The surface of the RNA polymerase-binding transcription factor CarD, from Bacillota, that this binder covers includes an exposed strand, the loops around it and parts of nearby helices. It offers backbone hydrogen bonds, hydrophobic patches and several charged side chains. The binder is a minibinder of 75 residues.

Target sequence: MYKIGDKIVYPMHGAGIIEAIEEREIFEETKPYYIMQIVSEGLQILIPVDKVDDIGVRTIVNQSVIDEMIESLKLPMDVMEKNWNRRYREHLERLKTGDIFEVAKVVKNLILLDRLKGLSTGEKKMLNNARNFIVSEMVLIQDKDKEEILDLINSSVQSEA

Starting design: QSNYDLEVTFRIPRRDLFFPLLFFIEDNGVDLSPYRNPNYRIVIIIVPDPDDDRDPDDDDALWFVIIRAIRLPSQ

Predicted starting complex, target first:
């Protein structure tokens, strides 16, 4: 059970803080809901307290996990599907896991692809979403400026590792 | 009185709650771009369908995803 002030991660929306636990009447049933504020967006997510374990939220990771994830960005581009549709779906499946290392693979590969030949509109949107996911969690863990974190991510992704 | 300028409801299986909901919403024809600014708060409410007899942790169990765009007071 989470408490007010807990820092949690919702897959694809990123890290946020439980700001309140409030009763809400939805479909004529009054139940307590967690009110989660996503840190880097004007987004709130309301989650039934009694169903929170069914939704795939997790607590934020620690600094050592962030350090390992940053090191993983330095690895060369993965071998990817040649078919654009299959490649795009593979990226979505990685993001869906909410695992910071899987999300980091998407970020790394899309940054490298963008440097090589540019991204489609859909790929740019996906990169922005994946990058913001990692940034939101890092902001809560490290208390660093968003721009500093973005610079670290971009400089960590290396063409010649 | 309701203060949201947008309310949309989707009914999706539980397994799709792990999908990027904002992508899903936009892919289904809902344009959120007018509300992606400091004048709005986007609220997503996730709740099991009360009329579904399945166990809510069943991957096929249906959930409602309610999206609201709430206008914030001006500063």
């Amino acid at each position: 059970m989470y408490k007010i002030g807990d820092k949690i991660v919702y897959p694809m929306h990123g890290a946020g803080i439980i700001e309140a636990i409030e009763e809400r009447e939805i479909f004529e049933e009054t139940k307590p809901y967690y009110i989660m504020q996503i840190v880097s967006e004007g987004l709130q997510i309301l989650i039934p307290v009694d169903k929170v374990d069914d939704i795939g939220v997790r607590t934020i990771v620690n600094q050592s996990v962030i350090d390992e994830m940053i090191e993983s960005l330095k690895l060369p581009m993965d071998v990817m599907e040649k078919n654009w549709n299959r490649r795009y779906r593979e990226h979505l499946e990685r993001l869906k896991t909410g695992d910071i290392f899987e999300v980091a693979k998407v970020v790394k590969n899309l940054i490298l692809l963008d440097r090589l030949k540019g991204l489609s509109t859909g790929e740019k949107k996906m990169l922005n979403n994946a990058r913001n996911f990692i940034v939101s969690e890092m902001v809560l863990i490290q208390d660093k400026d968003k721009e500093e974190i973005l610079d670290l991510i971009n400089s960590s992704v290396q063409s010649e590792a | 009185q309701s203060n949201y300028d947008l309310e949309v409801t989707f009914r999706i299986p539980r397994r799709d709650l792990f999908f990027p909901l904002l992508f899903f919403i936009e892919d289904n024809g809902v344009d959120l771009s007018p509300y992606r600014n400091p004048n709005y708060r986007i609220v997503i409410i996730i709740v099991p369908d009360p009329d579904d007899d399945r166990d809510p942790d069943d991957d096929d169990a249906l959930w409602f995803v309610i999206i609201r765009a709430i206008r914030l007071p001006s500063q």

Every structure and every effect on binding described here comes from computation, and none has been measured. Each round makes one or more swaps in the reference, the best design so far, and is judged against it. Residues belong to the binder unless marked as the target's.

Problem: What follows from D5E/F18N/P50K, in the first strand and two loops?

Solution: The set is predicted to be neutral, and the start remains the reference. F18 lies against target I55 and K96, whereas N18 meets target P11. Position 50 trades packing against target F27 for a hydrogen bond to its backbone, and position 5 makes no lasting contact either way. The losses and gains may offset each other.

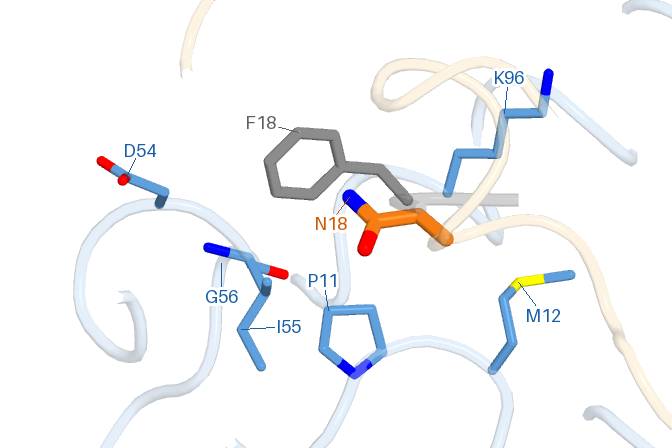
F18N near target P11, I55 and K96, with the old side chain gray, the new one orange and target residues blue. These views use one predicted model apiece and draw its polar contacts as dashes; the discussion ignores those that don't recur across predictions.

Problem: How does L21Y/I44L/I46V, in the first helix and second strand, compare?

Solution: The calculation has no clear preference, so the reference stays. Y21 reaches target L43 as well as H13, L44 shifts from target L43 to target I45, and the smaller V46 gives up target Y10 and I55. Both strand positions keep their backbone hydrogen bonds, which may explain the tolerance.

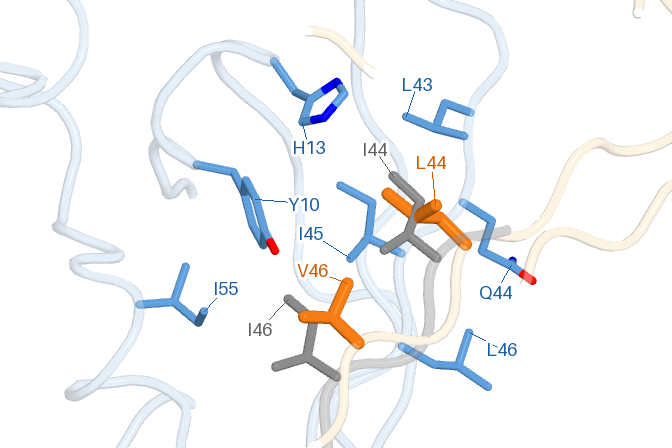
I46V and I44L beside target Y10, L43, Q44, I45, L46 and I55.

Problem: What does L17M/L22N/I45H do, across a loop, the first helix and the second strand?

Solution: It is predicted to be strongly deleterious and is dropped. Positions 17 and 22 only graze the target, and H45 meets target I26 and L46 just as isoleucine does. The contacts do not explain so large a loss, though a polar ring may suit that hydrophobic patch poorly.

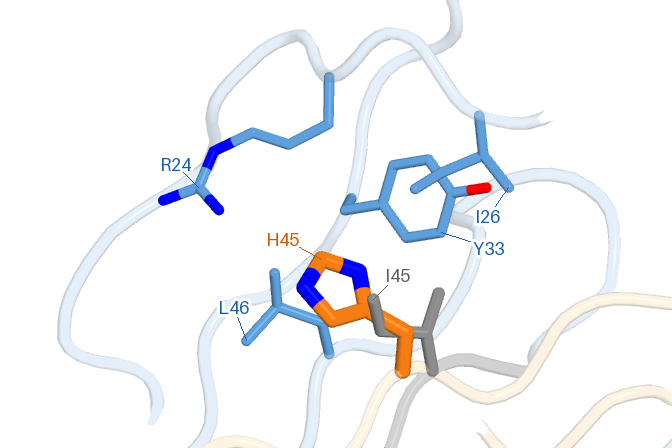
I45H among target R24, I26, Y33 and L46.

Problem: What about R14K/E26D/P50D, in two loops and the first helix?

Solution: These swaps are predicted to be tolerated, without displacing the reference. K14 keeps the arginine's hydrogen bond to the backbone of target D54, and D26 turns a marginal contact with target K125 into a salt bridge. D50 leaves target F27 and sits near the like charge of target E29, possibly cancelling that gain.

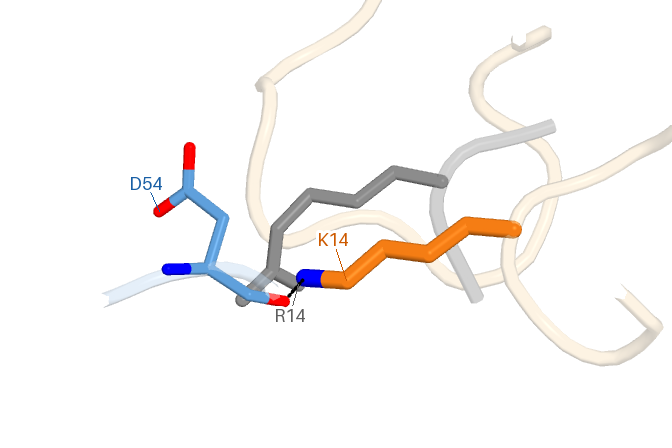
R14K next to target D54.

Problem: How does the single loop swap D57G fare?

Solution: It is predicted to be beneficial and becomes the reference. D57 holds a negative charge near target D54, while glycine only brushes that residue. Relief of repulsion is a plausible reason, although binder D55 now approaches the same aspartate, so glycine's backbone freedom may also matter.

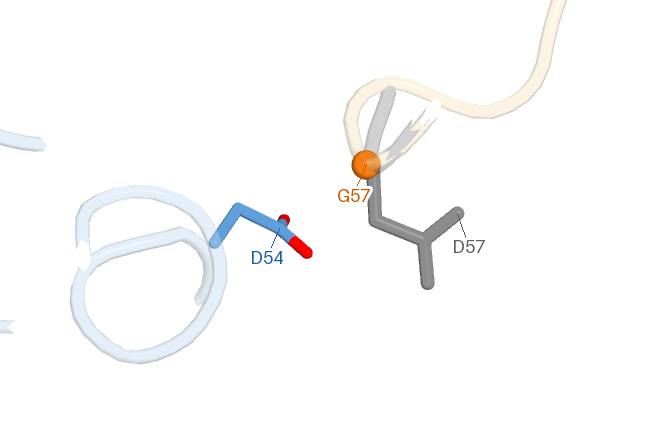
D57G beside target D54, with the old binder laid onto the new pose.

Problem: What is the effect of Y4F/F18P/W63Y, in two loops and the third strand?

Solution: The calculation disfavors it, and the reference holds. W63 covers target K51, D54 and I55, of which the smaller tyrosine keeps only the last. P18 exchanges target I55 for M12, and position 4 has no stable contact. Reduced packing may be responsible, but no swap is isolated.

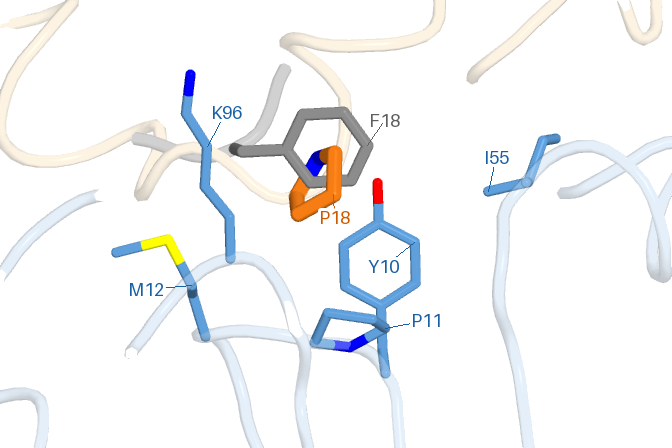
F18P with target Y10, P11, M12, I55 and K96.

Problem: How does the second strand take I44W/V47A/P48L?

Solution: The trio is predicted to be damaging and is not kept. W44 retains the strand pairing and adds contact with target H13 and I45. However, A47 loses target P48, and L48 scarcely reaches target K51, against which the proline rests. Extra bulk at one end apparently fails to make up for looser packing at the other.

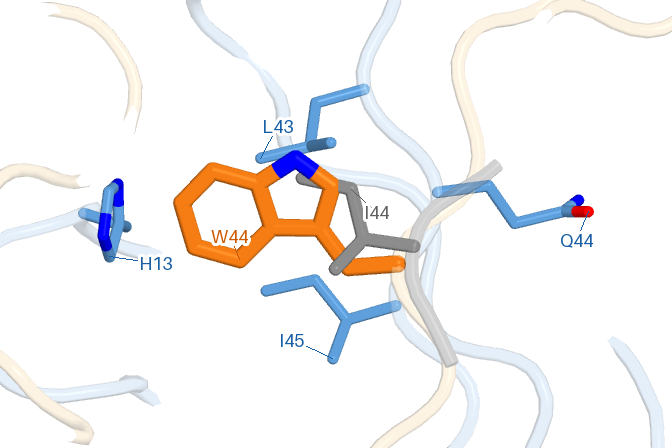
I44W beside target H13, L43, Q44 and I45.

Problem: What comes of F19L/F23D/I46P, in a loop, the first helix and the second strand?

Solution: This combination is predicted to be advantageous and joins D57G in the reference. L19 keeps the contact with target L92, while D23 loses the phenylalanine's packing against target K125. P46, which has no amide hydrogen, gives up the backbone bond to target L46 and sits only lightly by target Y10 and I45.

Elsewhere, R14 gains a hydrogen bond to the backbone of target I55, D16 a salt bridge to target K96, and L17 a backbone hydrogen bond to target Y10. Better seating of this loop may outweigh the local losses, though no one swap can be credited.

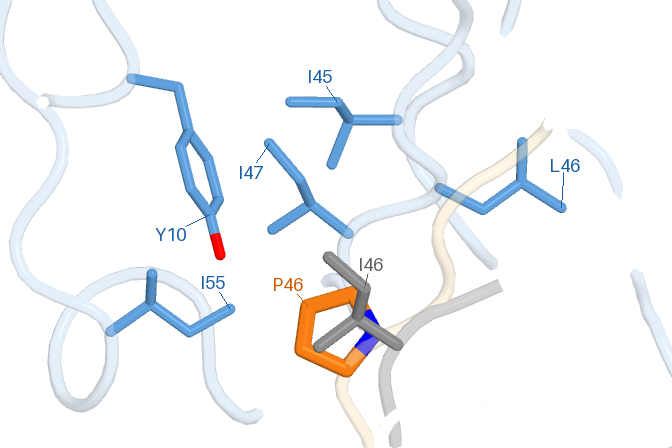
I46P near target Y10, I45, L46 and I55.

Problem: What happens with L19Y alone, in the loop before the first helix?

Solution: It is predicted to be neutral, so L19 stays. Tyrosine rests against target L92 as leucine and phenylalanine do, suggesting that various large side chains can supply this contact.

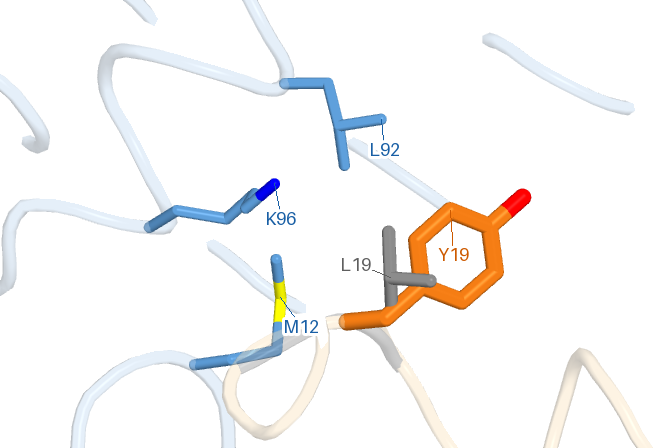
L19Y with target M12, L92 and K96.

Problem: Where does R14S/P20W/I42H, in that loop and the second strand, rank?

Solution: It is heavily disfavored by the calculation and is discarded. In the reference, R14 bonds to the backbone of target D54 and I55, P20 sits against target M12, and I42 pairs with the target strand while touching its L43. The variant cannot be placed reliably, so there are no new contacts to explain the loss.

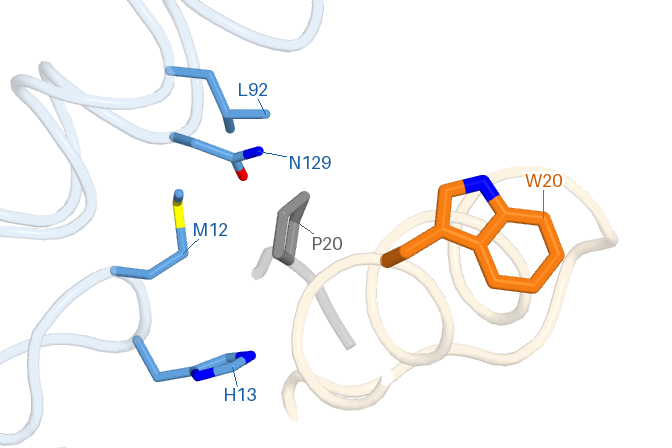
P20W near target M12, H13, L92 and N129, with the variant laid onto the earlier design's pose.

Problem: And L17I/F18W/R41M, in the same loop and strand?

Solution: The set is predicted to be deleterious and is left behind. I17 adds packing with target I55, and M41 extends from target Q44 to G42 and L43. W18 gains target M12 and a bond to the backbone of target I55, but loses target Y10, G56 and K96. R14 and R15 each lose a hydrogen bond, so the loop may sit less well.

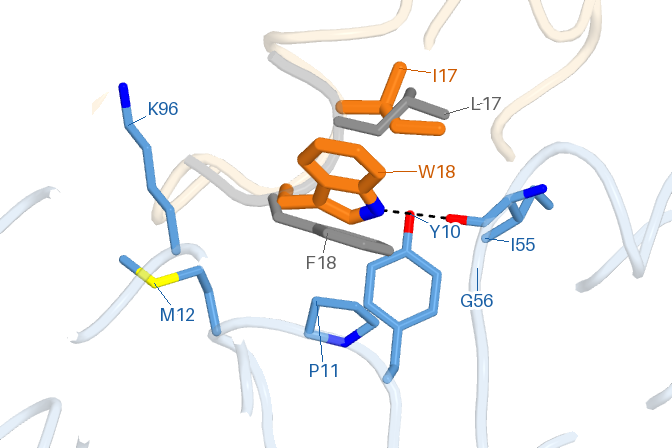
F18W and L17I among target Y10, P11, M12, I55 and K96.

Problem: What does the loop swap D16A do by itself?

Solution: It is predicted to be damaging, and D16 is retained. Alanine cannot form the salt bridge with target K96. R14 also loses its bond to target I55, and L17 and F18 lose their contacts with target Y10, suggesting that the charge pair helps position the whole loop.

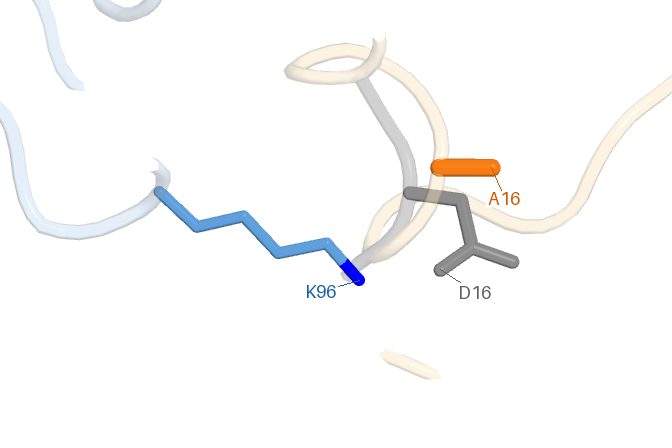
D16A opposite target K96.

Problem: How does L19A/P20T/R41Y, in the loop and second strand, turn out?

Solution: The calculation strongly disfavors it, and the reference is unchanged. Packing against target L92 and M12 gives way to glancing contacts from A19 and T20, while Y41 keeps target Q44 and adds G42. R14 and L17 lose hydrogen bonds too, so a loosened loop is a likely contributor.

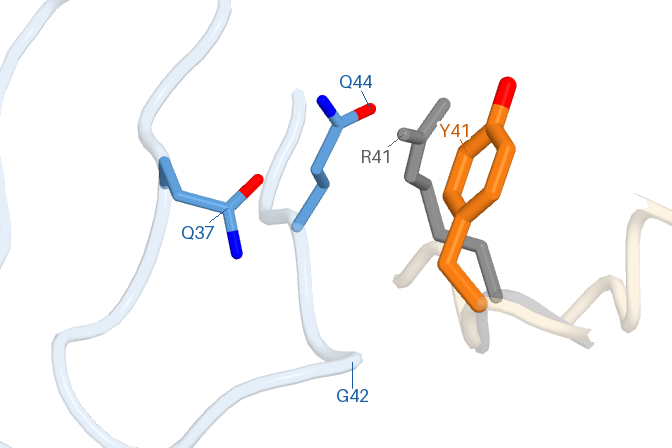
R41Y beside target Q37, G42 and Q44.

Problem: What is the result of I45L, in the second strand?

Solution: Leucine is predicted to be deleterious, so isoleucine stays. Both touch target Y33 and L46, and leucine adds target I26, while L21 loses its backbone bond to target H13. The local contacts do not account for the decline; isoleucine's branching near the backbone may support the strand better.

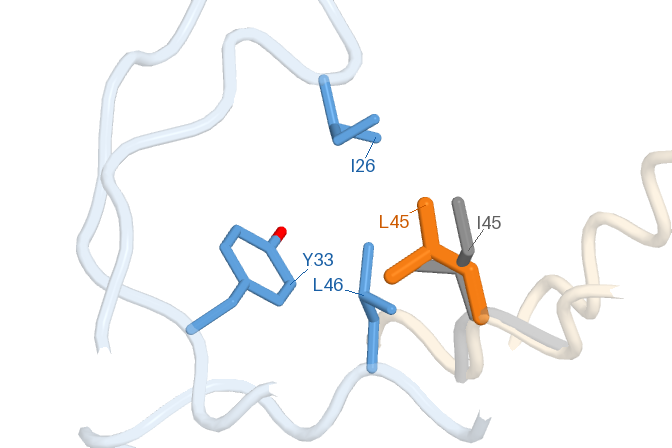
I45L among target I26, Y33 and L46.

Problem: What follows from R14I/F18V/R41A, in the loop and second strand?

Solution: It is predicted to be severely damaging and is set aside. I14 touches target D54 but cannot make arginine's hydrogen bonds, V18 keeps only target P11 and K96, and A41 loses target Q44. The polar links from R15, D16 and L17 also disappear, which suggests disruption across the loop.

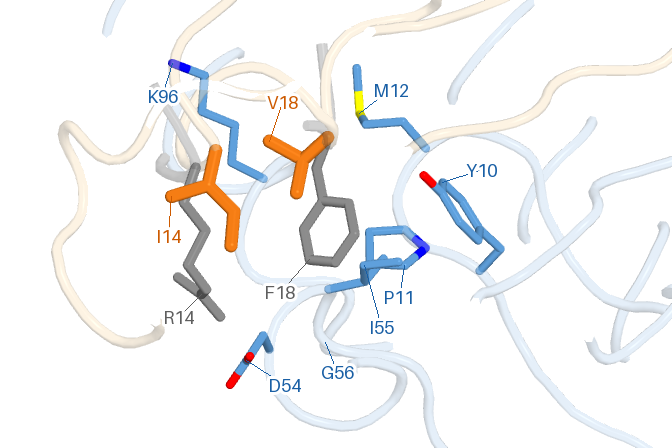
F18V and R14I with target Y10, P11, D54, I55 and K96.

Problem: How does F18R fare on its own in the loop?

Solution: It is predicted to be tolerated, with no gain, so F18 remains. Arginine keeps the packing with target P11 and K96, loses that with target Y10, I55 and G56, and bonds to the backbone of target I55 as R14 lets go of it. An aromatic ring seems dispensable here.

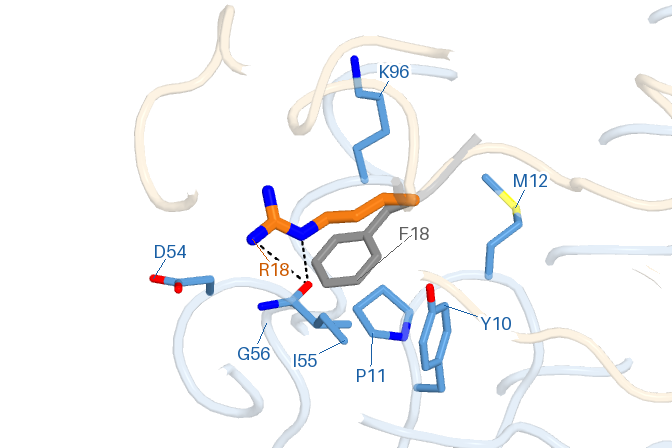
F18R among target Y10, P11, I55, G56 and K96.

Problem: What about D23N/I45Y/R68I, in the first helix and the second and third strands?

Solution: These swaps are predicted to be highly deleterious and are not adopted. In the reference, D23 and R68 only skim the target, whereas I45 lies against target Y33 and L46. Tyrosine may fit there poorly, but the variant has no dependable pose in which to check this.

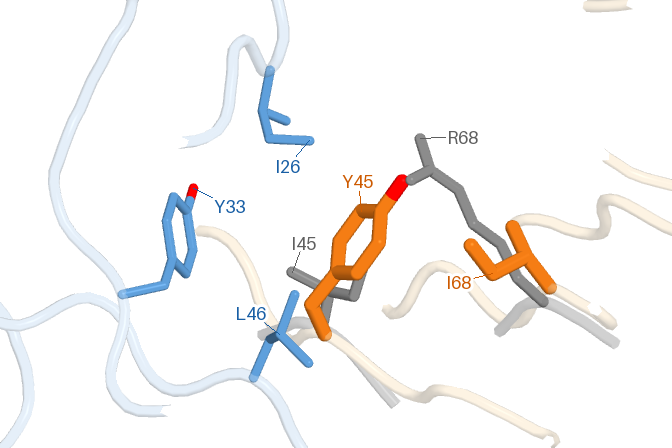
I45Y and R68I near target I26, Y33 and L46.

Problem: What does R14P/L22K/R68L do, in the loop, first helix and third strand?

Solution: It is sharply disfavored by the calculation, and the reference stands. P14 loses the bonds to target D54 and I55, and positions 22 and 68 lose their faint contacts. R15 finds new interactions, but L17 and F18 lose theirs with target Y10. Proline may reshape the loop, though its effect is not isolated.

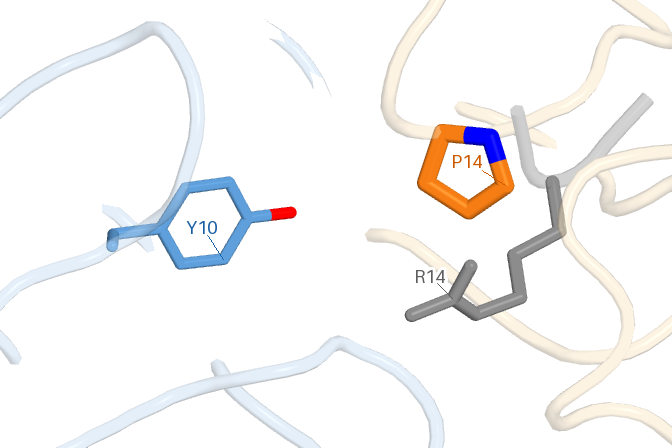
R14P beside target Y10, with the old binder laid onto the new pose.

The best design overall carries F19L/F23D/I46P/D57G. The calculation favors it greatly over the start and models its interface with confidence.

Final design: QSNYDLEVTFRIPRRDLFLPLLDFIEDNGVDLSPYRNPNYRIVIIPVPDPDDDRDPGDDDALWFVIIRAIRLPSQ

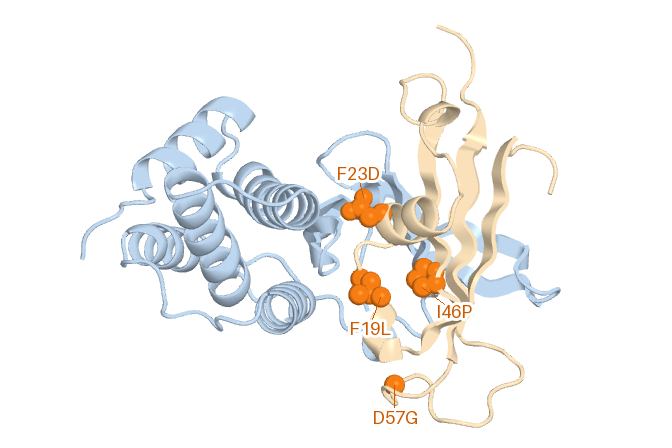
The whole final complex, with the target pale blue, the binder pale orange and the side chains that differ from the start as orange spheres.

Against this CarD surface, the predictions favor a paired strand together with a well-seated loop. On the strand, I42 and I44 make backbone bonds to target G42, Q44 and L46. Position 45 does best with isoleucine, even compared with leucine, while position 46 accepts valine or proline in the combinations tried. V47 and F64 cover target F27, P48 meets target K51, and W63 covers target D54 and I55.

In the loop, the predictions favor aspartate at 16, facing target K96. They also appear to favor a long, positively charged hydrogen-bond donor at 14, a large side chain at 19 against target L92, and proline at 20 against target M12, although that evidence comes mostly from combined swaps. Position 18 takes phenylalanine or arginine about equally well.

The calculations argue against removing the salt bridge at 16 or replacing I45. Less certainly, they discourage an acid at 57 beside target D54, and combinations that trim the side chains at 19, 47 or 63. Added contacts alone do not ensure better predicted binding, especially when the loop loses hydrogen bonds in exchange.